The target is a YkuS family protein from a Bacillota bacterium.

Target sequence: MHQAKVAVDENLTPVRSLLEQVGYQVVPISELHSADCVVVTGGADNVMGMQTTHTKATIIATPGMTAEEVVALVEDRLR

Starting antibody Fv, with heavy (HC) and light (LC) chains each numbered sequentially: VH: QVQLQESGPGLVEPSGTLSLTCAVSGGSISTYSLWTWVRQTPGTGLEWIGEILSGGYREYNPSLKSRVTISVDKSKNQFSLKLSSVIAADTAAYYCARFDFSINALEYWGQGTLVTVSS VL: DIQMTQSPSSLSASVGDRVSITCRASQNIGNDLNWYQQKPGKAPKLLINAASTLQSGVPSRVSGSGSGTDFTLTISSLQSEDFATYYCQQTYIPPLTFGQGTKVEIK

Predicted structure:
Amino acid sequence: MHQAKVAVDENLTPVRSLLEQVGYQVVPISELHSADCVVVTGGADNVMGMQTTHTKATIIATPGMTAEEVVALVEDRLR
Amino acid sequence: QVQLQESGPGLVEPSGTLSLTCAVSGGSISTYSLWTWVRQTPGTGLEWIGEILSGGYREYNPSLKSRVTISVDKSKNQFSLKLSSVIAADTAAYYCARFDFSINALEYWGQGTLVTVSS
Amino acid sequence: DIQMTQSPSSLSASVGDRVSITCRASQNIGNDLNWYQQKPGKAPKLLINAASTLQSGVPSRVSGSGSGTDFTLTISSLQSEDFATYYCQQTYIPPLTFGQGTKVEIK
């Protein structure tokens, strides 16, 4: 059993703080390949949400999302 | 549908710099995907060169790291490869590709372009 | 670096044959293993991600299995369009290394 590792875009400070508070290991985006989940800022290609596969989840945080909504998606993927 | 196309000189002199551009159409270079260069020779097969995220993250193959730079030009919707101090062993087909986080794989590839390092 | 070793490097087979290609990682990579098909003059085409997940449009005769260090691509009944070179790739830790390839030839 290991603490789940979440790579988070550096500019998503509220998301990073809340993830740490709920017990995840938050790492910089440079560790994305070894992370269990990757959280990035949404862009022009944005579709909000989680993409579930047999590999790591990627969650796109769009400007309209709260940190709580983003963290809920991480928890759903990693539960 | 995202499409990728390589361009650049097909012939480079030894000790010169290999310089290629990948034009992205049907999607944005600012999309959170890893923009990737791969090369291929009959002797070495497929070799991952490196990747770049539009926001600044980049990673290079350690075997090439001292000679390689991958860059993004957001205004032109392109990314590029520079490989300095080339030798004959750098003769290869060069592919640009997009690594999609959702499937953890290189889903979209350019057609490839042959670069020859002449002696 | 994680070394990816494919076996065999080539094989000859007839339409209708069952073929298997193996890929071994030099360390545990979980399921972070992809399979690509490449035909002469073309870019590689993704067939399978995450060791066993078949890409859209890939025929069901193609399957992937394995986890950890040992992986297999199987074509249950070879068709004419399956004669190509096949590559595995690990995506666990950069450099995202490929196997050397397996060329599947007629006869």

All structures and binding effects here are computed predictions, not measurements.

## LC position 50

LC Ala50, in CDR-L2, only grazes target Thr55. With p.Ala50Val, is predicted binding tightened or loosened? Seemingly neither. Valine does rest against Thr55, but a little nonpolar contact on this polar loop apparently adds little.

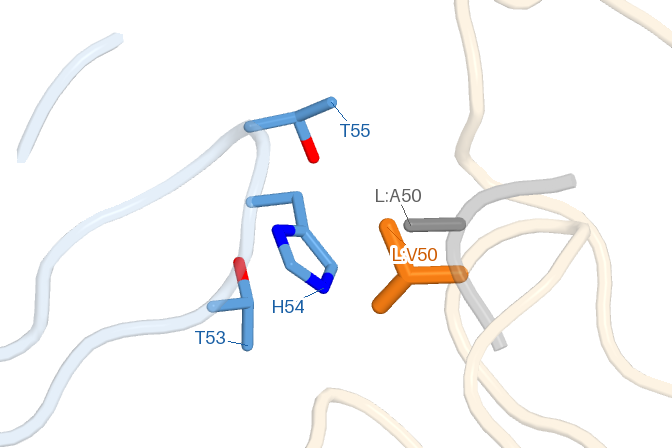
LC p.Ala50Val beside target Thr53, His54 and Thr55, with the old side chain gray, the new orange and target residues blue. The close-ups each come from a single predicted structure, whose polar contacts are dashed; a bond that most other predictions lack is treated as absent in the text.

## HC position 57

HC Tyr57, in CDR-H2, lies against target Ile29, Ser30 and Leu32. How does p.Tyr57Arg look for binding? Poor; predicted binding deteriorates. The complex cannot be modelled reliably, but a flexible, charged chain probably covers this largely hydrophobic patch less well than a ring.

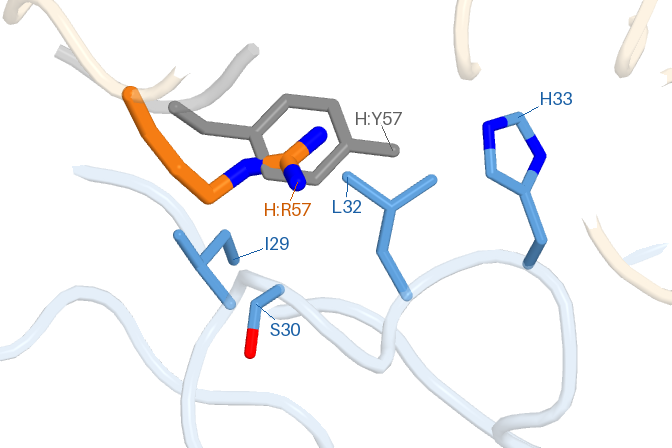
HC p.Tyr57Arg near target Ile29, Ser30, Leu32 and His33.

## LC position 96

LC Leu96, in CDR-L3, presses on target His33. Would p.Leu96His strengthen the grip? No, it is predicted to weaken it. No dependable pose emerges; perhaps a rigid, polar ring cannot reproduce leucine's fit.

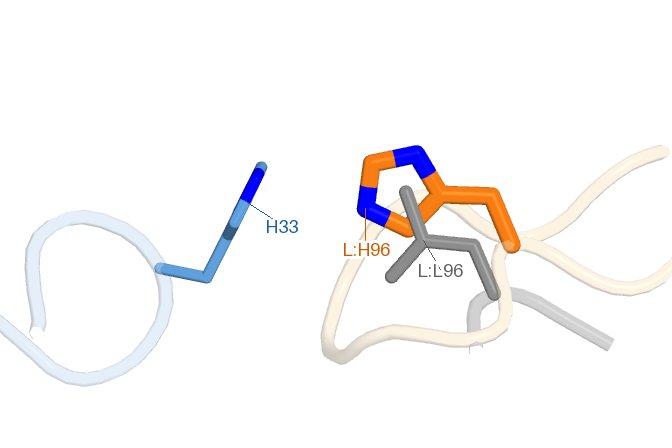
LC p.Leu96His beside target His33.

## HC position 104

HC Asn104, in CDR-H3, touches target Thr55. Is the p.Asn104Trp variant a stronger or weaker binder than the parent? Stronger, in the prediction, and it becomes the parent.

Tryptophan spans target Leu32, His33, His54 and Lys56, and its broad ring likely fills space that asparagine leaves open. Elsewhere, LC Asp32 gains a salt bridge to target Lys56, and the HC Tyr32 and LC Thr91 backbones hydrogen-bond to target Asn46 and His33, respectively. HC Phe101 loses contact with target Leu32.

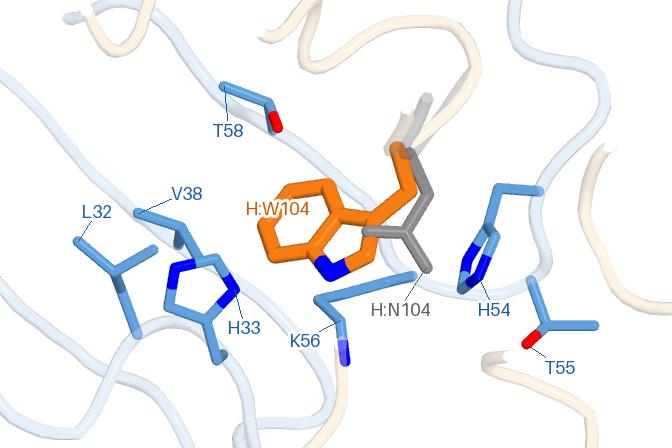
HC p.Asn104Trp among target residues including Leu32, His33, His54 and Lys56.

## HC position 28

HC Ser28, in CDR-H1, hydrogen-bonds to target Asp45. With p.Ser28Pro, does modelled binding tighten or loosen? Neither, it appears. Proline makes no lasting contact, and the bond from HC Tyr32 to target Asn46 also goes, suggesting that both bonds are dispensable.

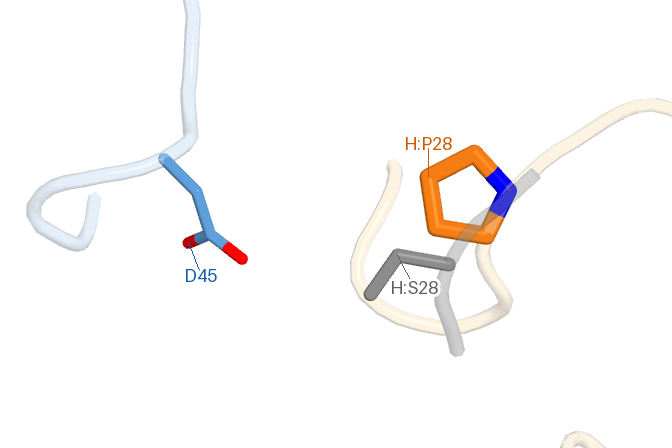
HC p.Ser28Pro near target Asp45.

## HC position 34

HC Leu34, in CDR-H1, meets target Leu32. What is the outlook for p.Leu34Phe? Very poor; predicted binding deteriorates sharply. With no reliable pose, we can only infer that the larger ring crowds a snug contact between leucines.

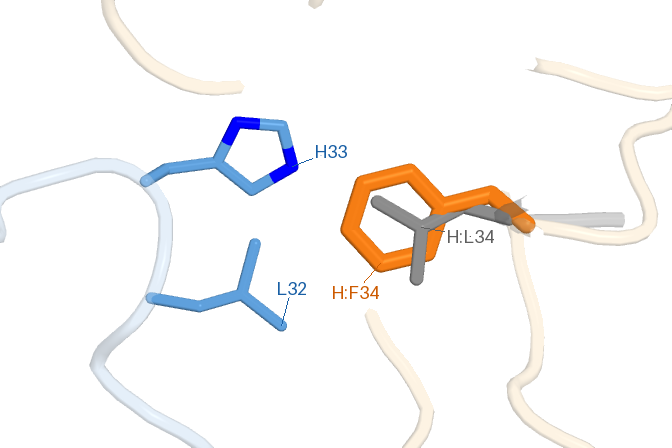
HC p.Leu34Phe beside target Leu32 and His33.

## HC position 51

HC Glu51, in CDR-H2, both touches and hydrogen-bonds to target His33. Would p.Glu51Ile firm up the hold? No, the predicted hold is far weaker. The binder cannot be placed with confidence. Isoleucine's side chain cannot hydrogen-bond, so the histidine probably loses an important polar partner.

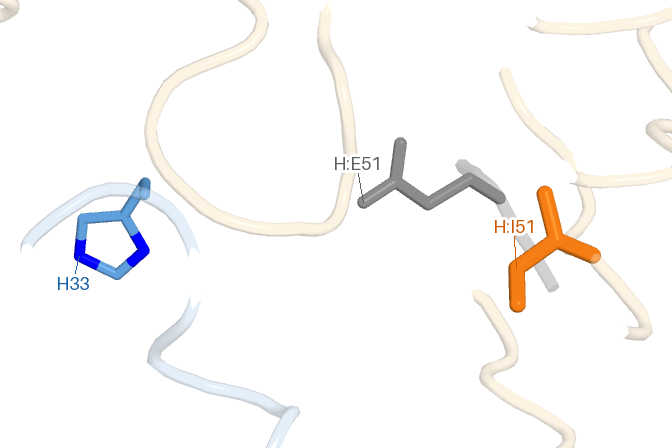
HC p.Glu51Ile beside target His33.

## LC position 32

LC Asp32, in CDR-L1, hydrogen-bonds to target His54 and forms a salt bridge with target Lys56. Is the p.Asp32Glu variant stronger or weaker than the parent? About on par, as computed. The longer acid keeps the salt bridge but drops the His54 bond, which seems to matter little.

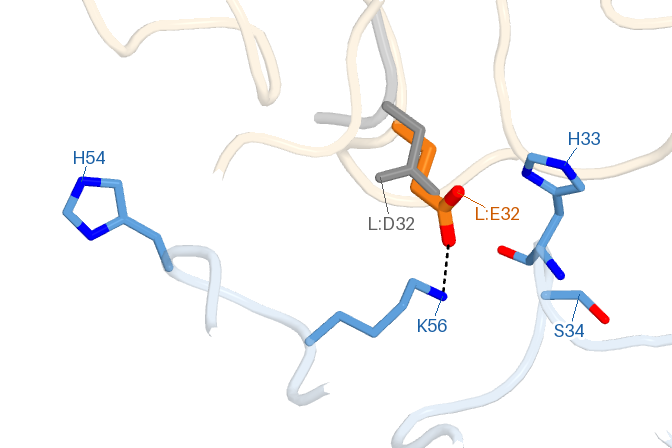
LC p.Asp32Glu near target His33, Ser34, His54 and Lys56.

## LC position 32 again

Now reverse the charge of that aspartate facing target His54 and Lys56. With LC p.Asp32Lys, is predicted binding tightened or loosened? Neither, by the look of it. Lysine loses both interactions and hydrogen-bonds to the backbone of target His33 instead. Either this compensates, or the salt bridge contributes little.

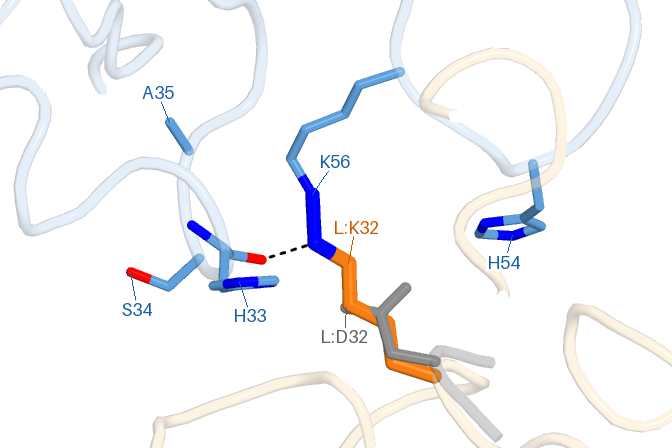
LC p.Asp32Lys near target His33, Ser34, His54 and Lys56.

## HC position 57 again

HC Tyr57 still covers target Ile29, Ser30 and Leu32. How does p.Tyr57Glu look? Unfavorable, with weaker binding predicted. Glutamate reaches only Ile29, and the bond from HC Tyr32 to target Asn46 disappears. Since both charges fare worse, tyrosine's broad, uncharged surface is probably what counts.

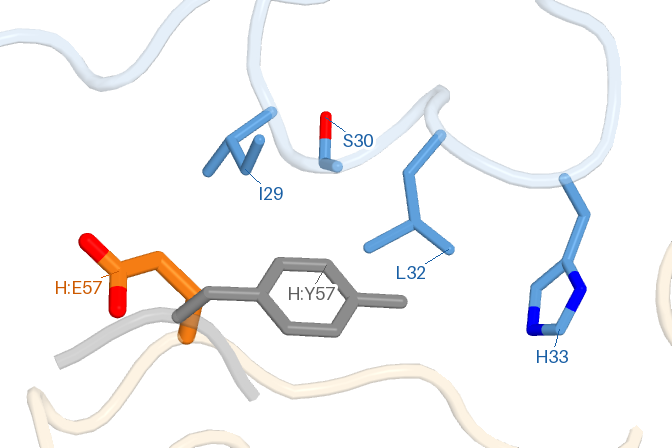
HC p.Tyr57Glu near target Ile29, Ser30, Leu32 and His33.

## HC position 102

HC Ser102, in CDR-H3, touches target Met50, while its backbone hydrogen-bonds to target Thr52 and Thr53. Would p.Ser102Gln strengthen the grip? No, predicted binding stays roughly where it is. Glutamine leans on target Gln51 instead and keeps both bonds, which need no particular side-chain group.

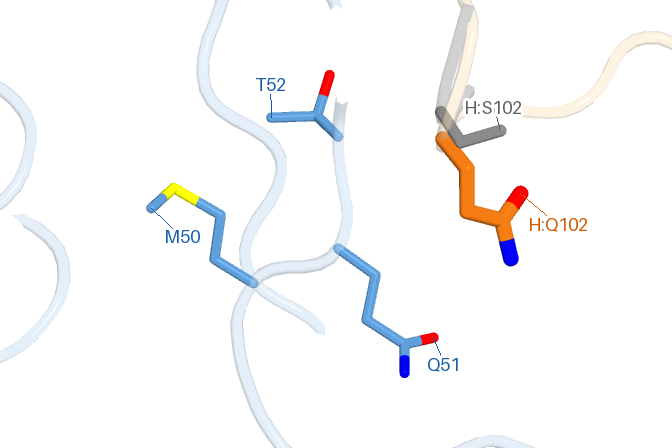
HC p.Ser102Gln beside target Met50, Gln51 and Thr52.

## HC position 104 again

HC Trp104 lies across target Leu32, His33, His54 and Lys56. Does p.Trp104Gln make a stronger or weaker binder? Weaker, by prediction. Only the Lys56 contact survives, and HC Tyr32 loses its bond to target Asn46. Like asparagine, glutamine seems too small and polar to fill this space.

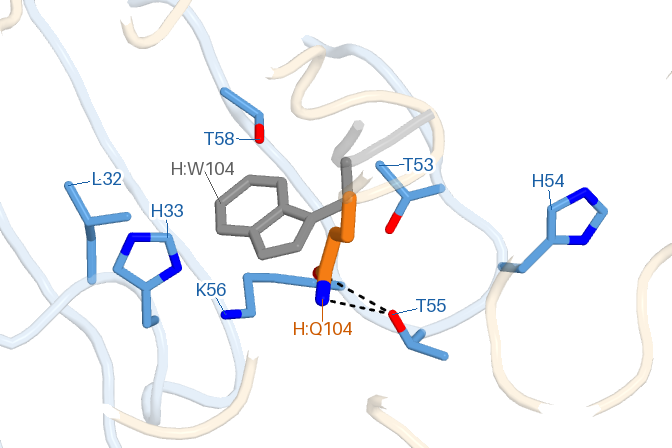
HC p.Trp104Gln among target residues including Leu32, His33, His54 and Lys56.

## HC position 102 again

Return to HC Ser102 and its contacts with target Met50, Thr52 and Thr53. With p.Ser102Asn, is computed binding tighter or looser? Apparently neither. Asparagine touches Met50 but lacks both backbone hydrogen bonds, so even these look expendable.

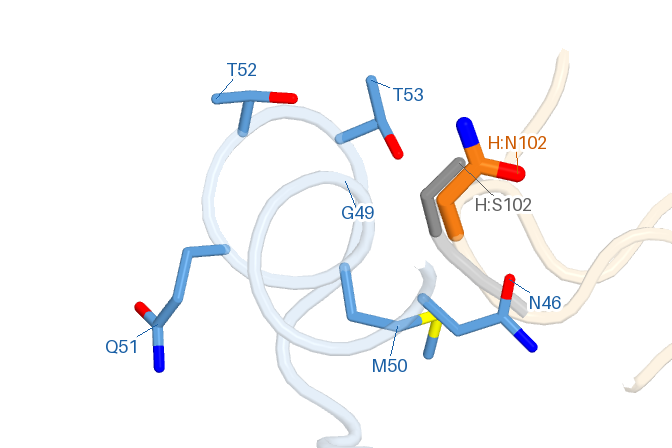
HC p.Ser102Asn near target Met50, Gln51, Thr52 and Thr53.

## LC position 96 again

LC Leu96 sits against target His33. How does p.Leu96Ile, a swap between isomers, look for binding? Poor; modelled binding declines. Isoleucine scarcely reaches His33, although HC Phe101 regains target Leu32. Taken with the histidine trial, this suggests that leucine's shape matters and hydrophobicity alone is not enough.

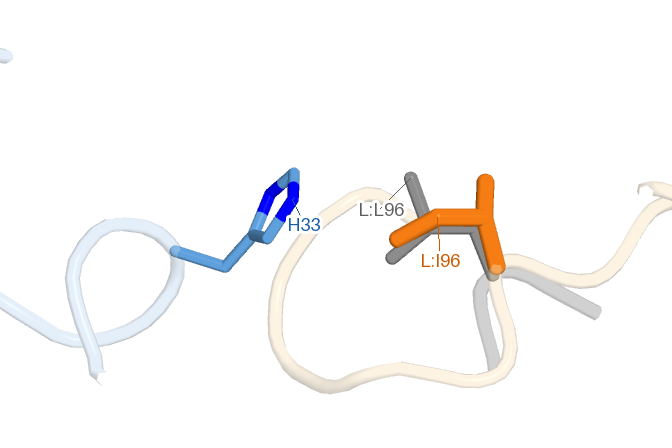
LC p.Leu96Ile beside target His33.

## A ring at HC position 102

HC Ser102 still adjoins target Met50, Thr52 and Thr53. Would p.Ser102Phe improve the hold? No, predicted binding is about unchanged. The ring settles on target Val47 and Gln51, and HC Trp104 reaches target Val38. The backbone bonds from HC positions 102 and 32 vanish, so gains and losses may cancel.

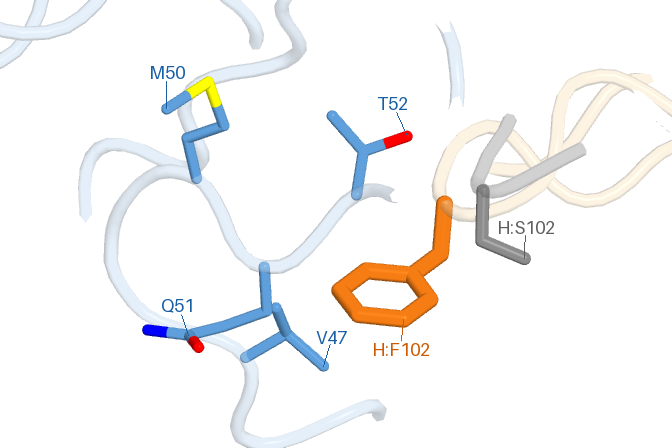
HC p.Ser102Phe near target Val47, Met50, Gln51 and Thr52.

## LC position 50 again

In the present parent, LC Ala50 touches target His54. Is the p.Ala50Glu variant stronger or weaker? It is predicted to be stronger, and becomes the parent.

Glutamate rests on target Thr53 and hydrogen-bonds to both it and Thr55. A carboxylate likely suits these hydroxyl-bearing residues in a way that alanine and valine cannot, though valine's trial uses an earlier parent. HC Phe101 also gains target Gln51, while HC Tyr32 loses its bond to target Asn46.

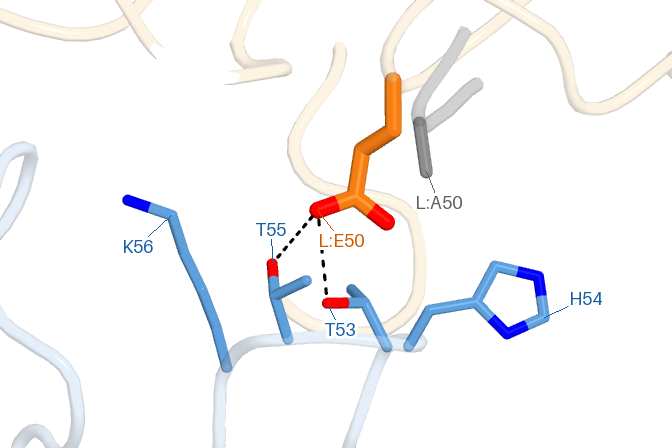
LC p.Ala50Glu beside target Thr53, His54, Thr55 and Lys56.

## HC position 32

HC Tyr32, in CDR-H1, lies on target Gly42 and Ile60. With p.Tyr32Ile, is predicted binding tightened or loosened? Tightened greatly, and the mutation is carried forward.

Isoleucine nestles against target Val40, Asn46 and Ile60. Its compact, branched chain probably fits the two hydrophobic strand residues better, letting the binder seat more closely. Consistent with that, HC Ser30 now touches and hydrogen-bonds to target Asp45, and LC Glu50 bonds to the backbone of target His54.

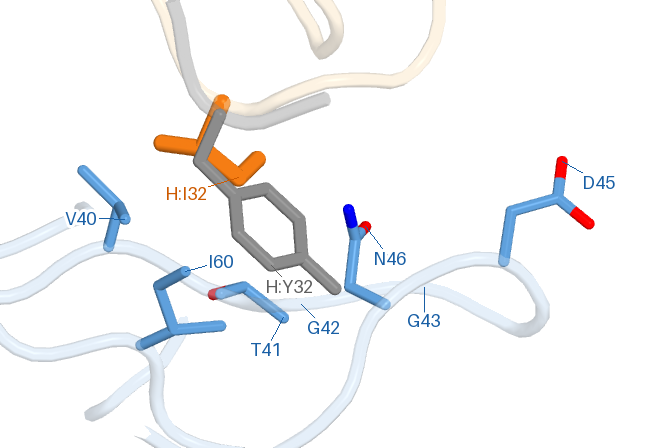
HC p.Tyr32Ile among target residues including Val40, Gly42, Asn46 and Ile60.

## Glycine at HC position 102

The backbone of HC Ser102 now hydrogen-bonds to target Gln51. How does p.Ser102Gly look for binding? Unremarkable, with predicted binding about the same. Glycine only brushes target Gln51, Thr52 and Thr53, suggesting again that little depends on this side chain.

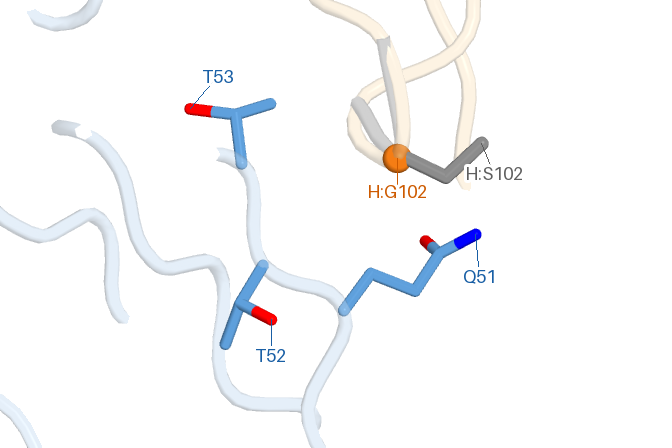
HC p.Ser102Gly near target Gln51, Thr52 and Thr53.

## What the target wants

The best design combines HC p.Asn104Trp, HC p.Tyr32Ile and LC p.Ala50Glu. Its interface is confidently modelled, and it is predicted to bind far better than the starting design.

Final sequence: VH: QVQLQESGPGLVEPSGTLSLTCAVSGGSISTISLWTWVRQTPGTGLEWIGEILSGGYREYNPSLKSRVTISVDKSKNQFSLKLSSVIAADTAAYYCARFDFSIWALEYWGQGTLVTVSS VL: DIQMTQSPSSLSASVGDRVSITCRASQNIGNDLNWYQQKPGKAPKLLINEASTLQSGVPSRVSGSGSGTDFTLTISSLQSEDFATYYCQQTYIPPLTFGQGTKVEIK

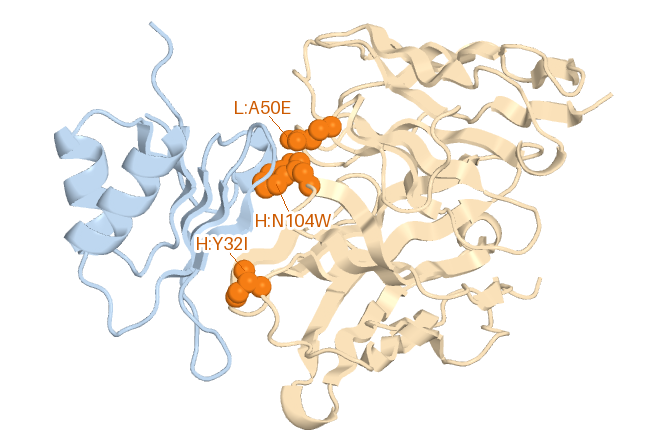
The final complex, with the target pale blue, the binder pale orange and the mutated side chains as orange spheres.

The predictions favor a close fit around the target's helical Leu32 and His33: leucines at HC 34 and LC 96, a hydrogen-bonding glutamate at HC 51, and broad aromatic rings at HC 57 and HC 104. HC Phe99 and LC Pro94 also touch target His33, but remain untested. Beyond this core, they favor a compact hydrophobic residue at HC 32 against target Val40 and Ile60, and a hydrogen-bond acceptor at LC 50 for target Thr53 and Thr55.

They argue against extra bulk at HC 34, a nonpolar residue at HC 51, charge at HC 57, small amides at HC 104 and a change of shape at LC 96. HC 28, HC 102 and LC 32 tolerate every mutation tried, so a hydrogen bond or salt bridge in a model need not mean stronger predicted binding.